The target is a heavy metal-binding domain-containing protein from unclassified Gammaproteobacteria.

Target sequence: MAVALLIAFTPHQNFLPKGIVLPAKITRAPISPDQVTIYNQAPSGDFTRLGDIHIEQAFTVLNAQTKDLLIQKVKDMAASIGANGVIVTLLVPSKQLRPMIIFYGAAIYSPSQTTGSKK

Starting nanobody, numbered sequentially along the chain: QVQLVETGGGLVQPGGSLRLSCAASGFTFSSYIMGWARQVPGKGLEWVSYINRGGTTIYQDSVKGRFTISRDNAKSTVYLQMNSLKPEDTAVYYCATNKWDIDSDDFYESWGQGTQVTVSS

Modelled complex:
């Protein structure tokens, strides 16, 4: 009986997003990544900057999976310093020679965002 | 149609300075990320610096403290001030524009024709 032991190829490590968090002076206790919202522009209302997130991610194909890996990494890194939001300051995919995404974001805490649990 | 035209390249001695300009047309300049990349002879294209819509800048580690990117939205122009130039800065420098919202499937990338910078001892 053939082993359906999938040598299921997990994504190669070279294609996982790699990044750093540069915390501000004061951060907050970690939260769930599911509580993090990514903003293309600064949200309305007051917020506190908790740090910066820098990510580079290689890809072979720029598709939904590539974007989902990036989004999950962004949320994980923000959540690790208690940020419930990330403002995208730079998002550059380059296909030209070495396919990679460059992501920079401002990790923030916005009290007005904290209303939402699901129903 | 999008046009990006770089000027200001040339031959300079190590330690010298150059200022690159990129005149843009055919799109709403103030709504786009602008940047510079370079092609070193026999090597790959590498990013150098980007400036977002709000003026926030980033730099590749090898140029931090030496290069300054800026934009003038009224003139639809992005600049790269390059100081303390080194032989390894020798490359064709390209102006680039980019737009990709994290929640959109649409993204855009366009490049100029390039301007040669040669730093020769």
């Amino acid at each position: 009986m053939a082993v359906a032991l999938l040598i299921a190829f997990t994504p190669h490590q070279n294609f996982l997003p790699k990044g750093i968090v540069l915390p501000a002076k004061i951060t907050r206790a970690p939260i769930s990544p599911d509580q993090v919202t990514i903003y293309n522009q600064a949200p309305s209302g007051d917020f506190t900057r908790l740090g910066d997130i820098h990510i580079e991610q290689a890809f072979t194909v720029l598709n939904a999976q590539t974007k989902d890996l990036l989004i999950q990494k962004v949320k994980d890194m923000a959540a690790s310093i208690g940020a419930n939001g990330v403002i995208v300051t730079l998002l550059v995919p380059s296909k030209q020679l070495r396919p990679m995404i460059i992501f920079y974001g401002a990790a923030i805490y916005s009290p007005s965002q904290t209303t939402g649990s699901k129903k | 149609q999008v046009q990006l035209v770089e000027t200001g390249g040339g031959l300079v001695q190590p330690g010298g300075s150059l200022r690159l300009s990129c005149a843009a047309s055919g799109f709403t300049f103030s709504s786009y990320i602008m940047g510079w990349a370079r092609q070193v002879p026999g090597k790959g294209l590498e990013w150098v610096s980007y400036i977002n819509r709000g003026g926030t800048t980033i730099y590749q580690d090898s140029v931090k403290g030496r290069f300054t990117i800026s934009r003038d939205n009224a003139k639809s122009t992005v600049y790269l001030q390059m100081n303390s130039l080194k032989p390894e800065d020798t490359a064709v420098y390209y102006c680039a524009t980019n737009k990709w919202d994290i929640d959109s499937d649409d993204f855009y990338e366009s490049w100029g024709q390039g301007t040669q910078v040669t730093v020769s001892s």

All structures and outcomes described here are computed by a model, and none has been measured.

The first variant makes the change F107→I in the binder's CDR3, and predicted affinity is essentially unchanged. Phenylalanine rests against the target's L62, P93 and K95, while isoleucine keeps the first two and loses the lysine. A smaller hydrophobic side chain appears to serve here, but it offers no advantage, and the starting design remains the incumbent.

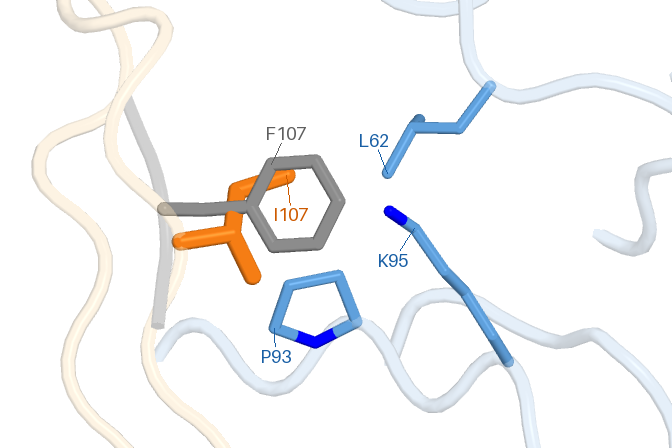
F107→I beside target L62, P93 and K95, with the old side chain in gray, the new one in orange and target residues in blue. In every panel, a dashed line is a polar contact in that particular model; some don't hold up in repeat predictions, and the text doesn't count them.

With N98→G, also in CDR3, predicted affinity is much lower. The asparagine only grazes the target's V92 and P93, and the glycine variant cannot be placed reliably. Such light contact does not explain the loss, although glycine's flexibility may unsettle the loop.

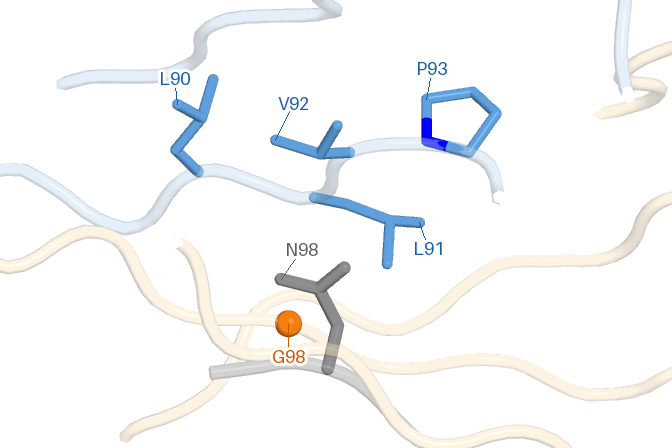
N98→G near target L90, L91, V92 and P93.

Changing CDR3's W100→I lowers predicted affinity. Tryptophan lies against the target's K67, L91, P93 and I101, a largely nonpolar surface that a short, branched side chain may cover poorly. The variant's position on the target is uncertain, so its own contacts are unknown.

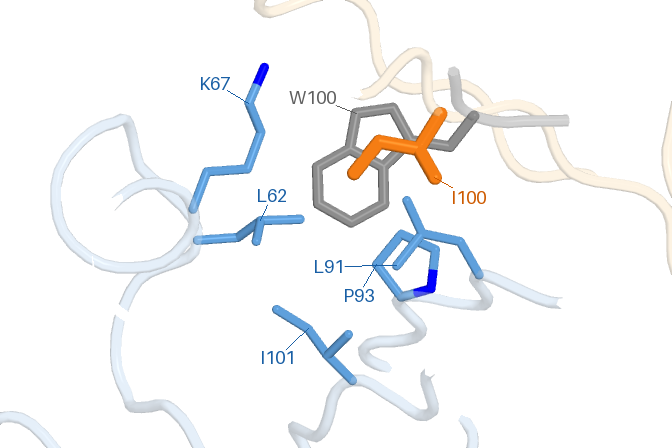
W100→I among target K67, L91, P93 and I101.

Predicted affinity is also lower for N98→P, and no dependable complex emerges. Proline stiffens the backbone where glycine loosens it, yet neither matches asparagine beside the target's V92 and P93. This suggests that asparagine's own shape or polar amide matters.

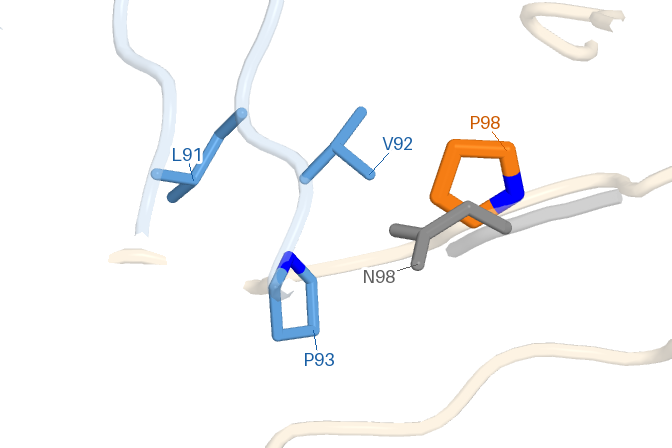
N98→P near target L91, V92 and P93.

Later in CDR3, E109→I gives a lower predicted affinity. Glutamate sits against the target's S94, in a polar stretch that continues through K95 and Q96. Isoleucine's side chain cannot form hydrogen bonds and plausibly suits these surroundings less well, though the model leaves its placement unresolved.

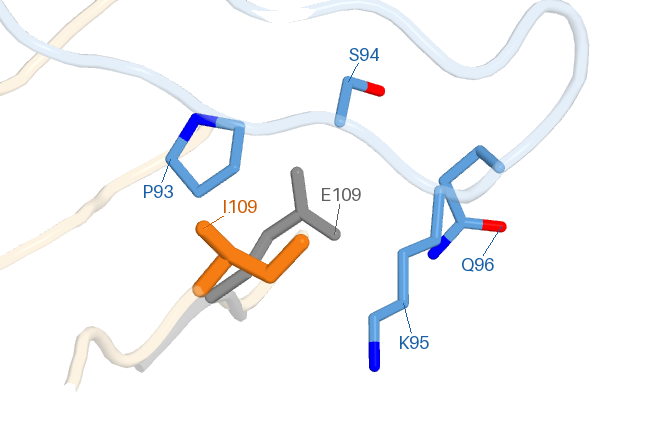
E109→I near target S94, K95 and Q96, with the variant laid onto the earlier design's pose.

In CDR2, Y50→N leaves predicted affinity much lower. The tyrosine ring covers L90 and V92, two hydrophobic side chains on one face of a target strand. No trustworthy pose is found with asparagine, which is probably too short and polar to cover them.

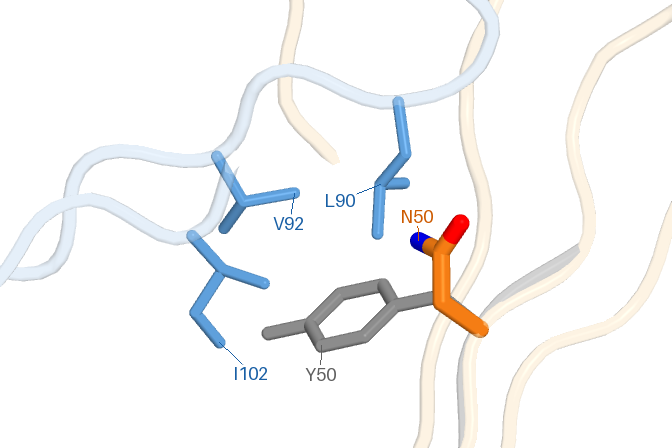
Y50→N near target L90, V92 and I102, with the variant laid onto the earlier design's pose.

For Y50→R, predicted affinity is lower than the incumbent's, and the binding arrangement is again unclear. Arginine has ample length, but it would replace a flat ring with a flexible, charged group beside the target's L90 and V92. Reach alone seems insufficient.

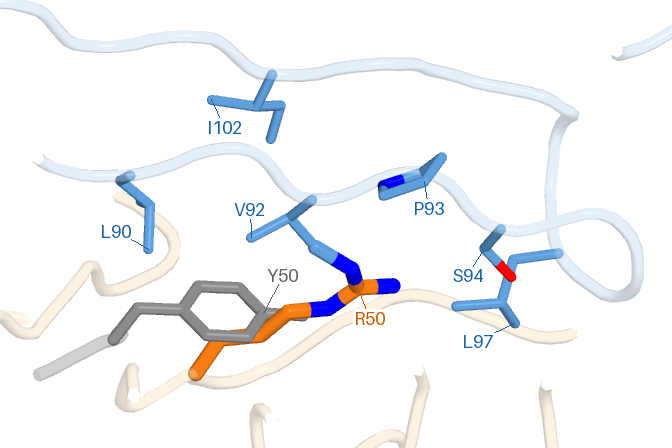
Y50→R near target L90, V92, L97 and I102.

The CDR2 change I58→F makes predicted affinity much higher. Isoleucine contacts the target's L90 and Y104, and phenylalanine retains both while extending to T89. The broader ring probably covers this strand surface more fully. Elsewhere, the binder's N98 gains a hydrogen bond to the backbone of target P93, which suggests that the benefit spreads beyond the changed site. This variant becomes the incumbent, and F58 is carried forward.

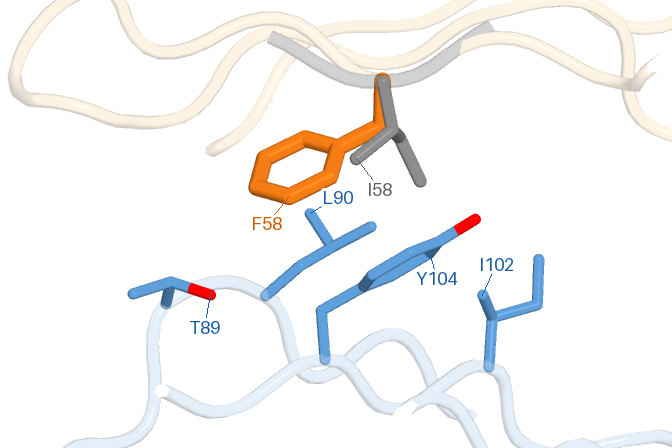
I58→F beside target T89, L90, I102 and Y104.

Against this new incumbent, predicted affinity is much lower with N98→R. Like asparagine, arginine touches the target's V92 and hydrogen-bonds to the P93 backbone, so those contacts do not account for the difference. However, the binder's I33 loses target V92, and its framework residues L45 and W47 both lose target L97, although binder I102 picks up target V88. The bulkier side chain may be disturbing the fit of the surrounding surface.

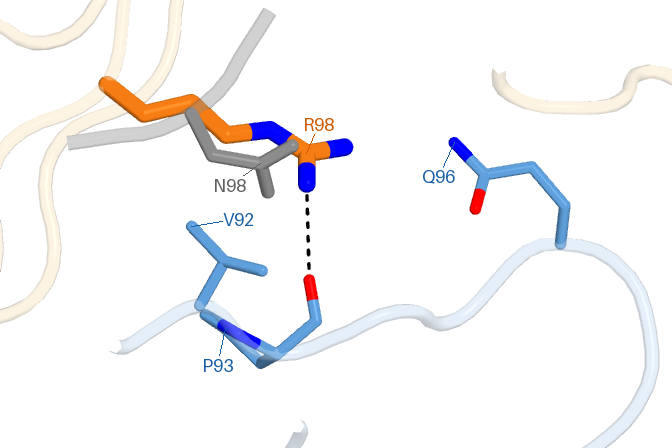
N98→R beside target V92, P93 and Q96.

When W100→I is made alongside F58, predicted affinity is much lower. Tryptophan here spans the target's L62, K67, L91, P93 and I101, whereas isoleucine merely brushes N40, V88, T89 and L91. Binder I102 gains target V88, but N98 loses its hydrogen bond to target P93 and F107 loses target K95. A ring at position 100 may help seat the neighbouring parts of CDR3.

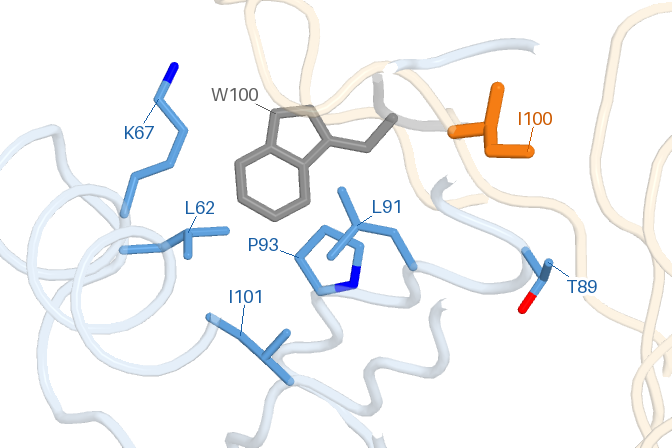
W100→I among target L62, K67, L91, P93 and I101.

Repeating Y50→R on this incumbent yields a much lower predicted affinity. Arginine still reaches the target's L90 and V92, but the binder's L45 loses target Q96, F107 loses target K95, and the bond from N98 to the P93 backbone disappears. Touching the same residues does not ensure an equivalent fit, perhaps because a charge is poorly accommodated against this hydrophobic face.

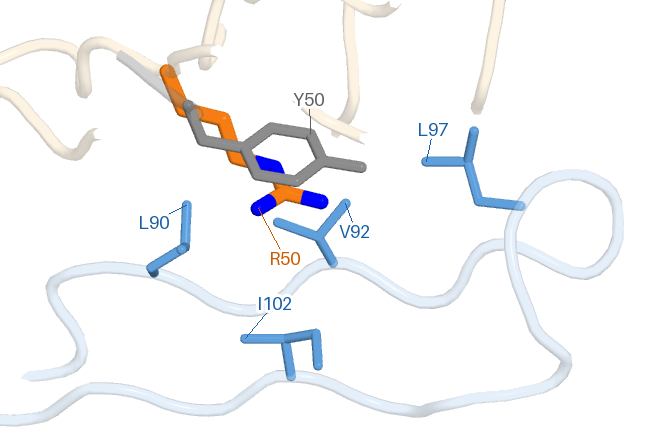
Y50→R beside target L90, V92, L97 and I102.

Next, Y59→Q in CDR2 brings predicted affinity much lower. Neither residue makes a persistent contact with the target, so direct interactions offer no explanation. The binder's W47 loses target L97, while the backbone of its D101 gains a hydrogen bond to target K67. Tyrosine may support the nanobody's own structure beside F58.

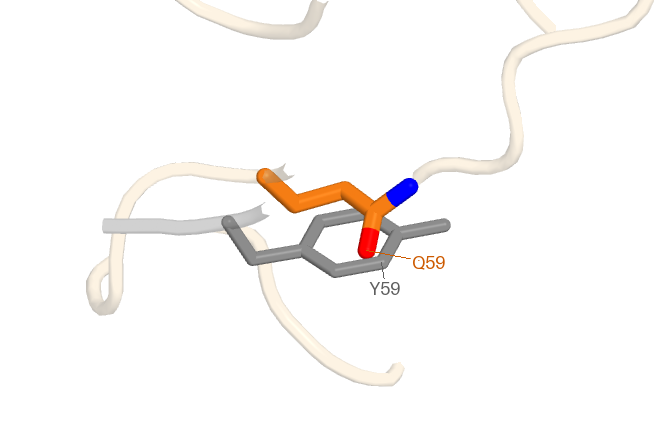
Y59→Q, with no target residue close enough to be drawn.

With W100→Y, predicted affinity is higher. Tyrosine keeps the target's L91 and P93 but gives up tryptophan's contacts with L62, K67 and I101, so added contact cannot explain the gain. Taken with the isoleucine variants, this suggests that the site favors an aromatic ring and that a single ring fits more comfortably than a fused pair. The design carrying F58 and Y100 is now the incumbent.

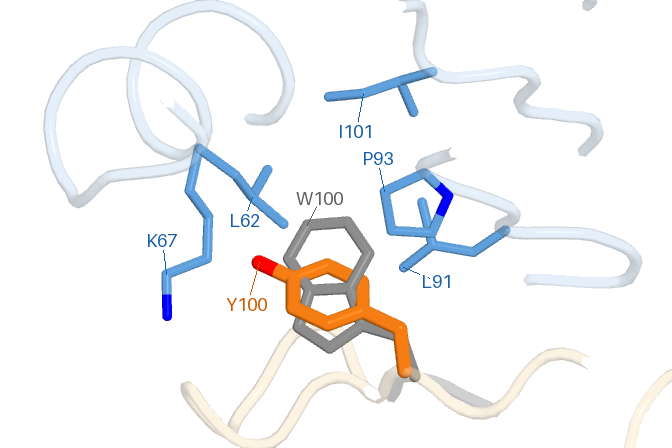
W100→Y among target L62, K67, L91, P93 and I101.

On that background, N98→G results in a much lower predicted affinity. Asparagine leans on the target's V92 and hydrogen-bonds to the P93 backbone, while glycine holds no lasting contact. The binder's L45, W47 and Y50 also lose target Q96, L97 and I102, respectively. This small residue appears to help position a much wider surface.

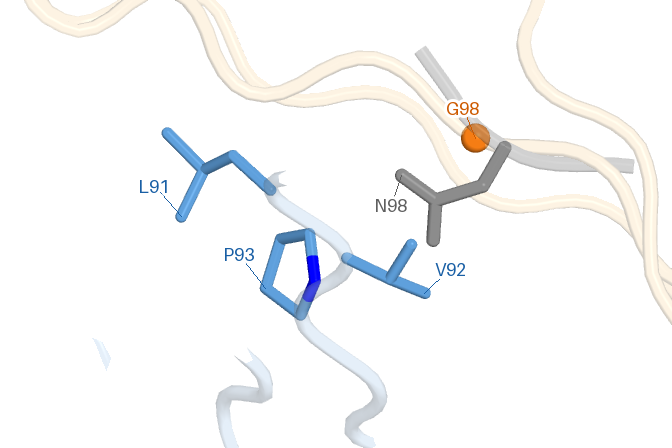
N98→G near target L91, V92 and P93.

Predicted affinity hardly moves with the CDR3 change D101→V. Aspartate and valine both make only glancing contact with the target's N40 and L91, although the binder's D103 loses its hydrogen bond to N40 in the variant. The charge at this peripheral position seems dispensable, and the incumbent stays.

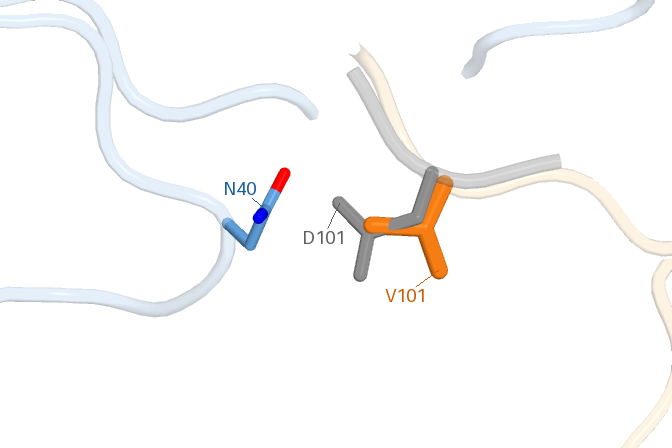
D101→V near target N40.

For Y50→V, the predicted affinity is much lower. Tyrosine now bridges the target's L90, V92 and I102, of which valine reaches only L90. The binder's W47 also loses a hydrogen bond to target E56, and a new contact between Y100 and target K67 does not compensate. Together with the asparagine and arginine variants, this implies a need for both breadth and a largely nonpolar surface.

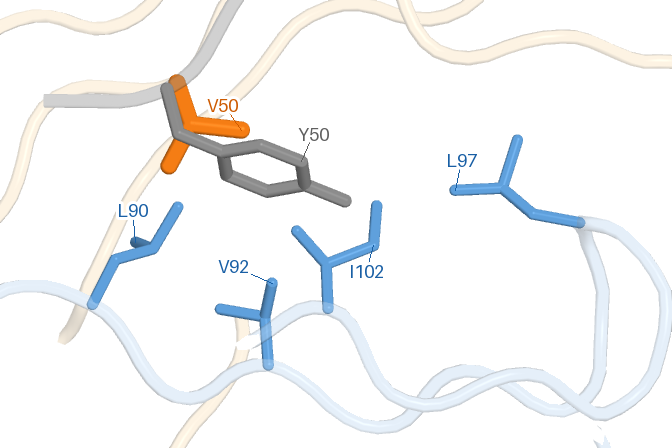
Y50→V beside target L90, V92, L97 and I102.

Introducing N98→R into the same incumbent makes predicted affinity much lower. This time arginine keeps neither the contact with target V92 nor the bond to the P93 backbone. The binder's W47 loses target E56 and L97, and Y50 loses target I102. Both arginine variants thus shed contacts elsewhere, consistent with a site that has little room for a long, charged side chain.

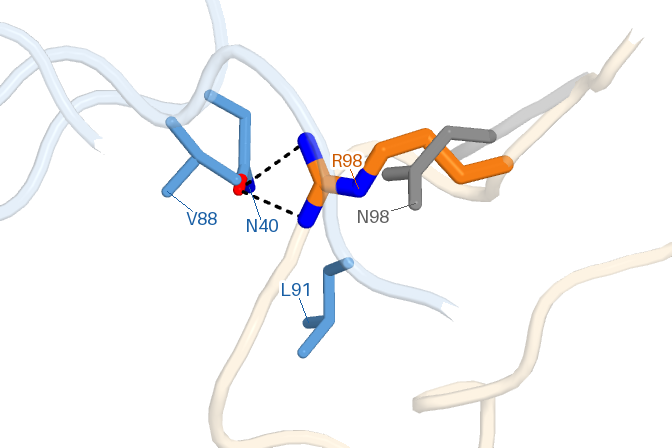
N98→R near target N40, V88 and L91, with the old binder laid onto the new pose.

At the binder's CDR3 position 102, the change I102→E gives a much lower predicted affinity. Isoleucine nestles between the target's helical I71 and strand residue L91. With glutamate the nanobody adopts a different pose, in which the new side chain touches target Y39 and hydrogen-bonds to the N40 backbone. The cost of burying a carboxylate between hydrophobic residues probably drives this shift.

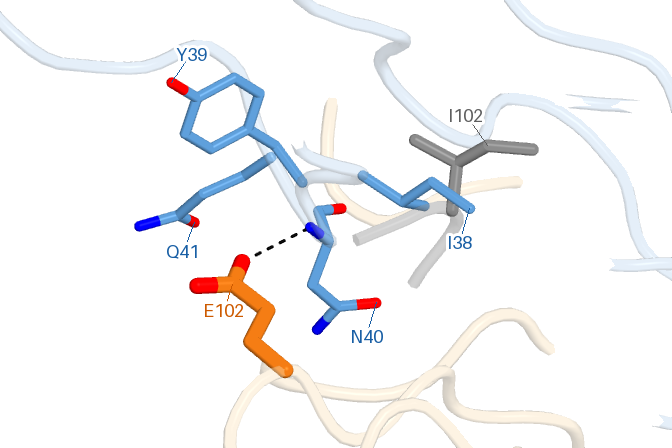
I102→E near target I38, Y39, N40 and Q41, with the old binder laid onto the new pose.

The best design overall carries I58→F and W100→Y. Its predicted affinity is much higher than that of the starting nanobody, and its interface is modelled with confidence.

Final sequence: QVQLVETGGGLVQPGGSLRLSCAASGFTFSSYIMGWARQVPGKGLEWVSYINRGGTTFYQDSVKGRFTISRDNAKSTVYLQMNSLKPEDTAVYYCATNKYDIDSDDFYESWGQGTQVTVSS

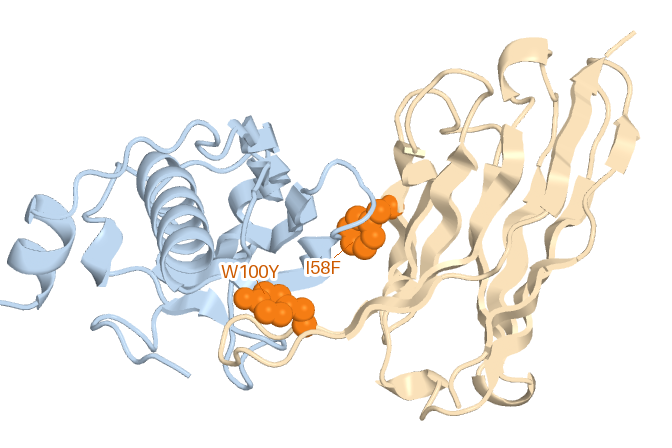
The final complex, with the target in pale blue, the binder in pale orange and the changed side chains F58 and Y100 as orange spheres.

The predictions favor a binder that covers both faces of the target strand running from T89 to P93. On one face, aromatic rings work best among the residues tried: Y50 over the target's L90, V92 and I102, and F58 over its T89, L90 and Y104. On the other, they favor Y100 against the target's L91 and P93, with the binder's hydrophobic I102 between target I71 and L91. A compact asparagine at binder position 98 bonds to the P93 backbone, E109 supplies hydrogen bonds to target S94 and the K95 backbone, and Y59 is worth keeping despite its lack of steady contact. The framework contacts of L45, W47 and W111 around target Q96 and L97, and the salt bridge from D105 to target K67, are part of the modelled interface but are not tested directly.

Binder positions 101 and 107 tolerate valine and isoleucine, respectively, without gain. The predictions argue against small or charged side chains at 50, glycine, proline or arginine at 98, glutamine at 59, isoleucine at 100 or 109, and a negative charge at 102.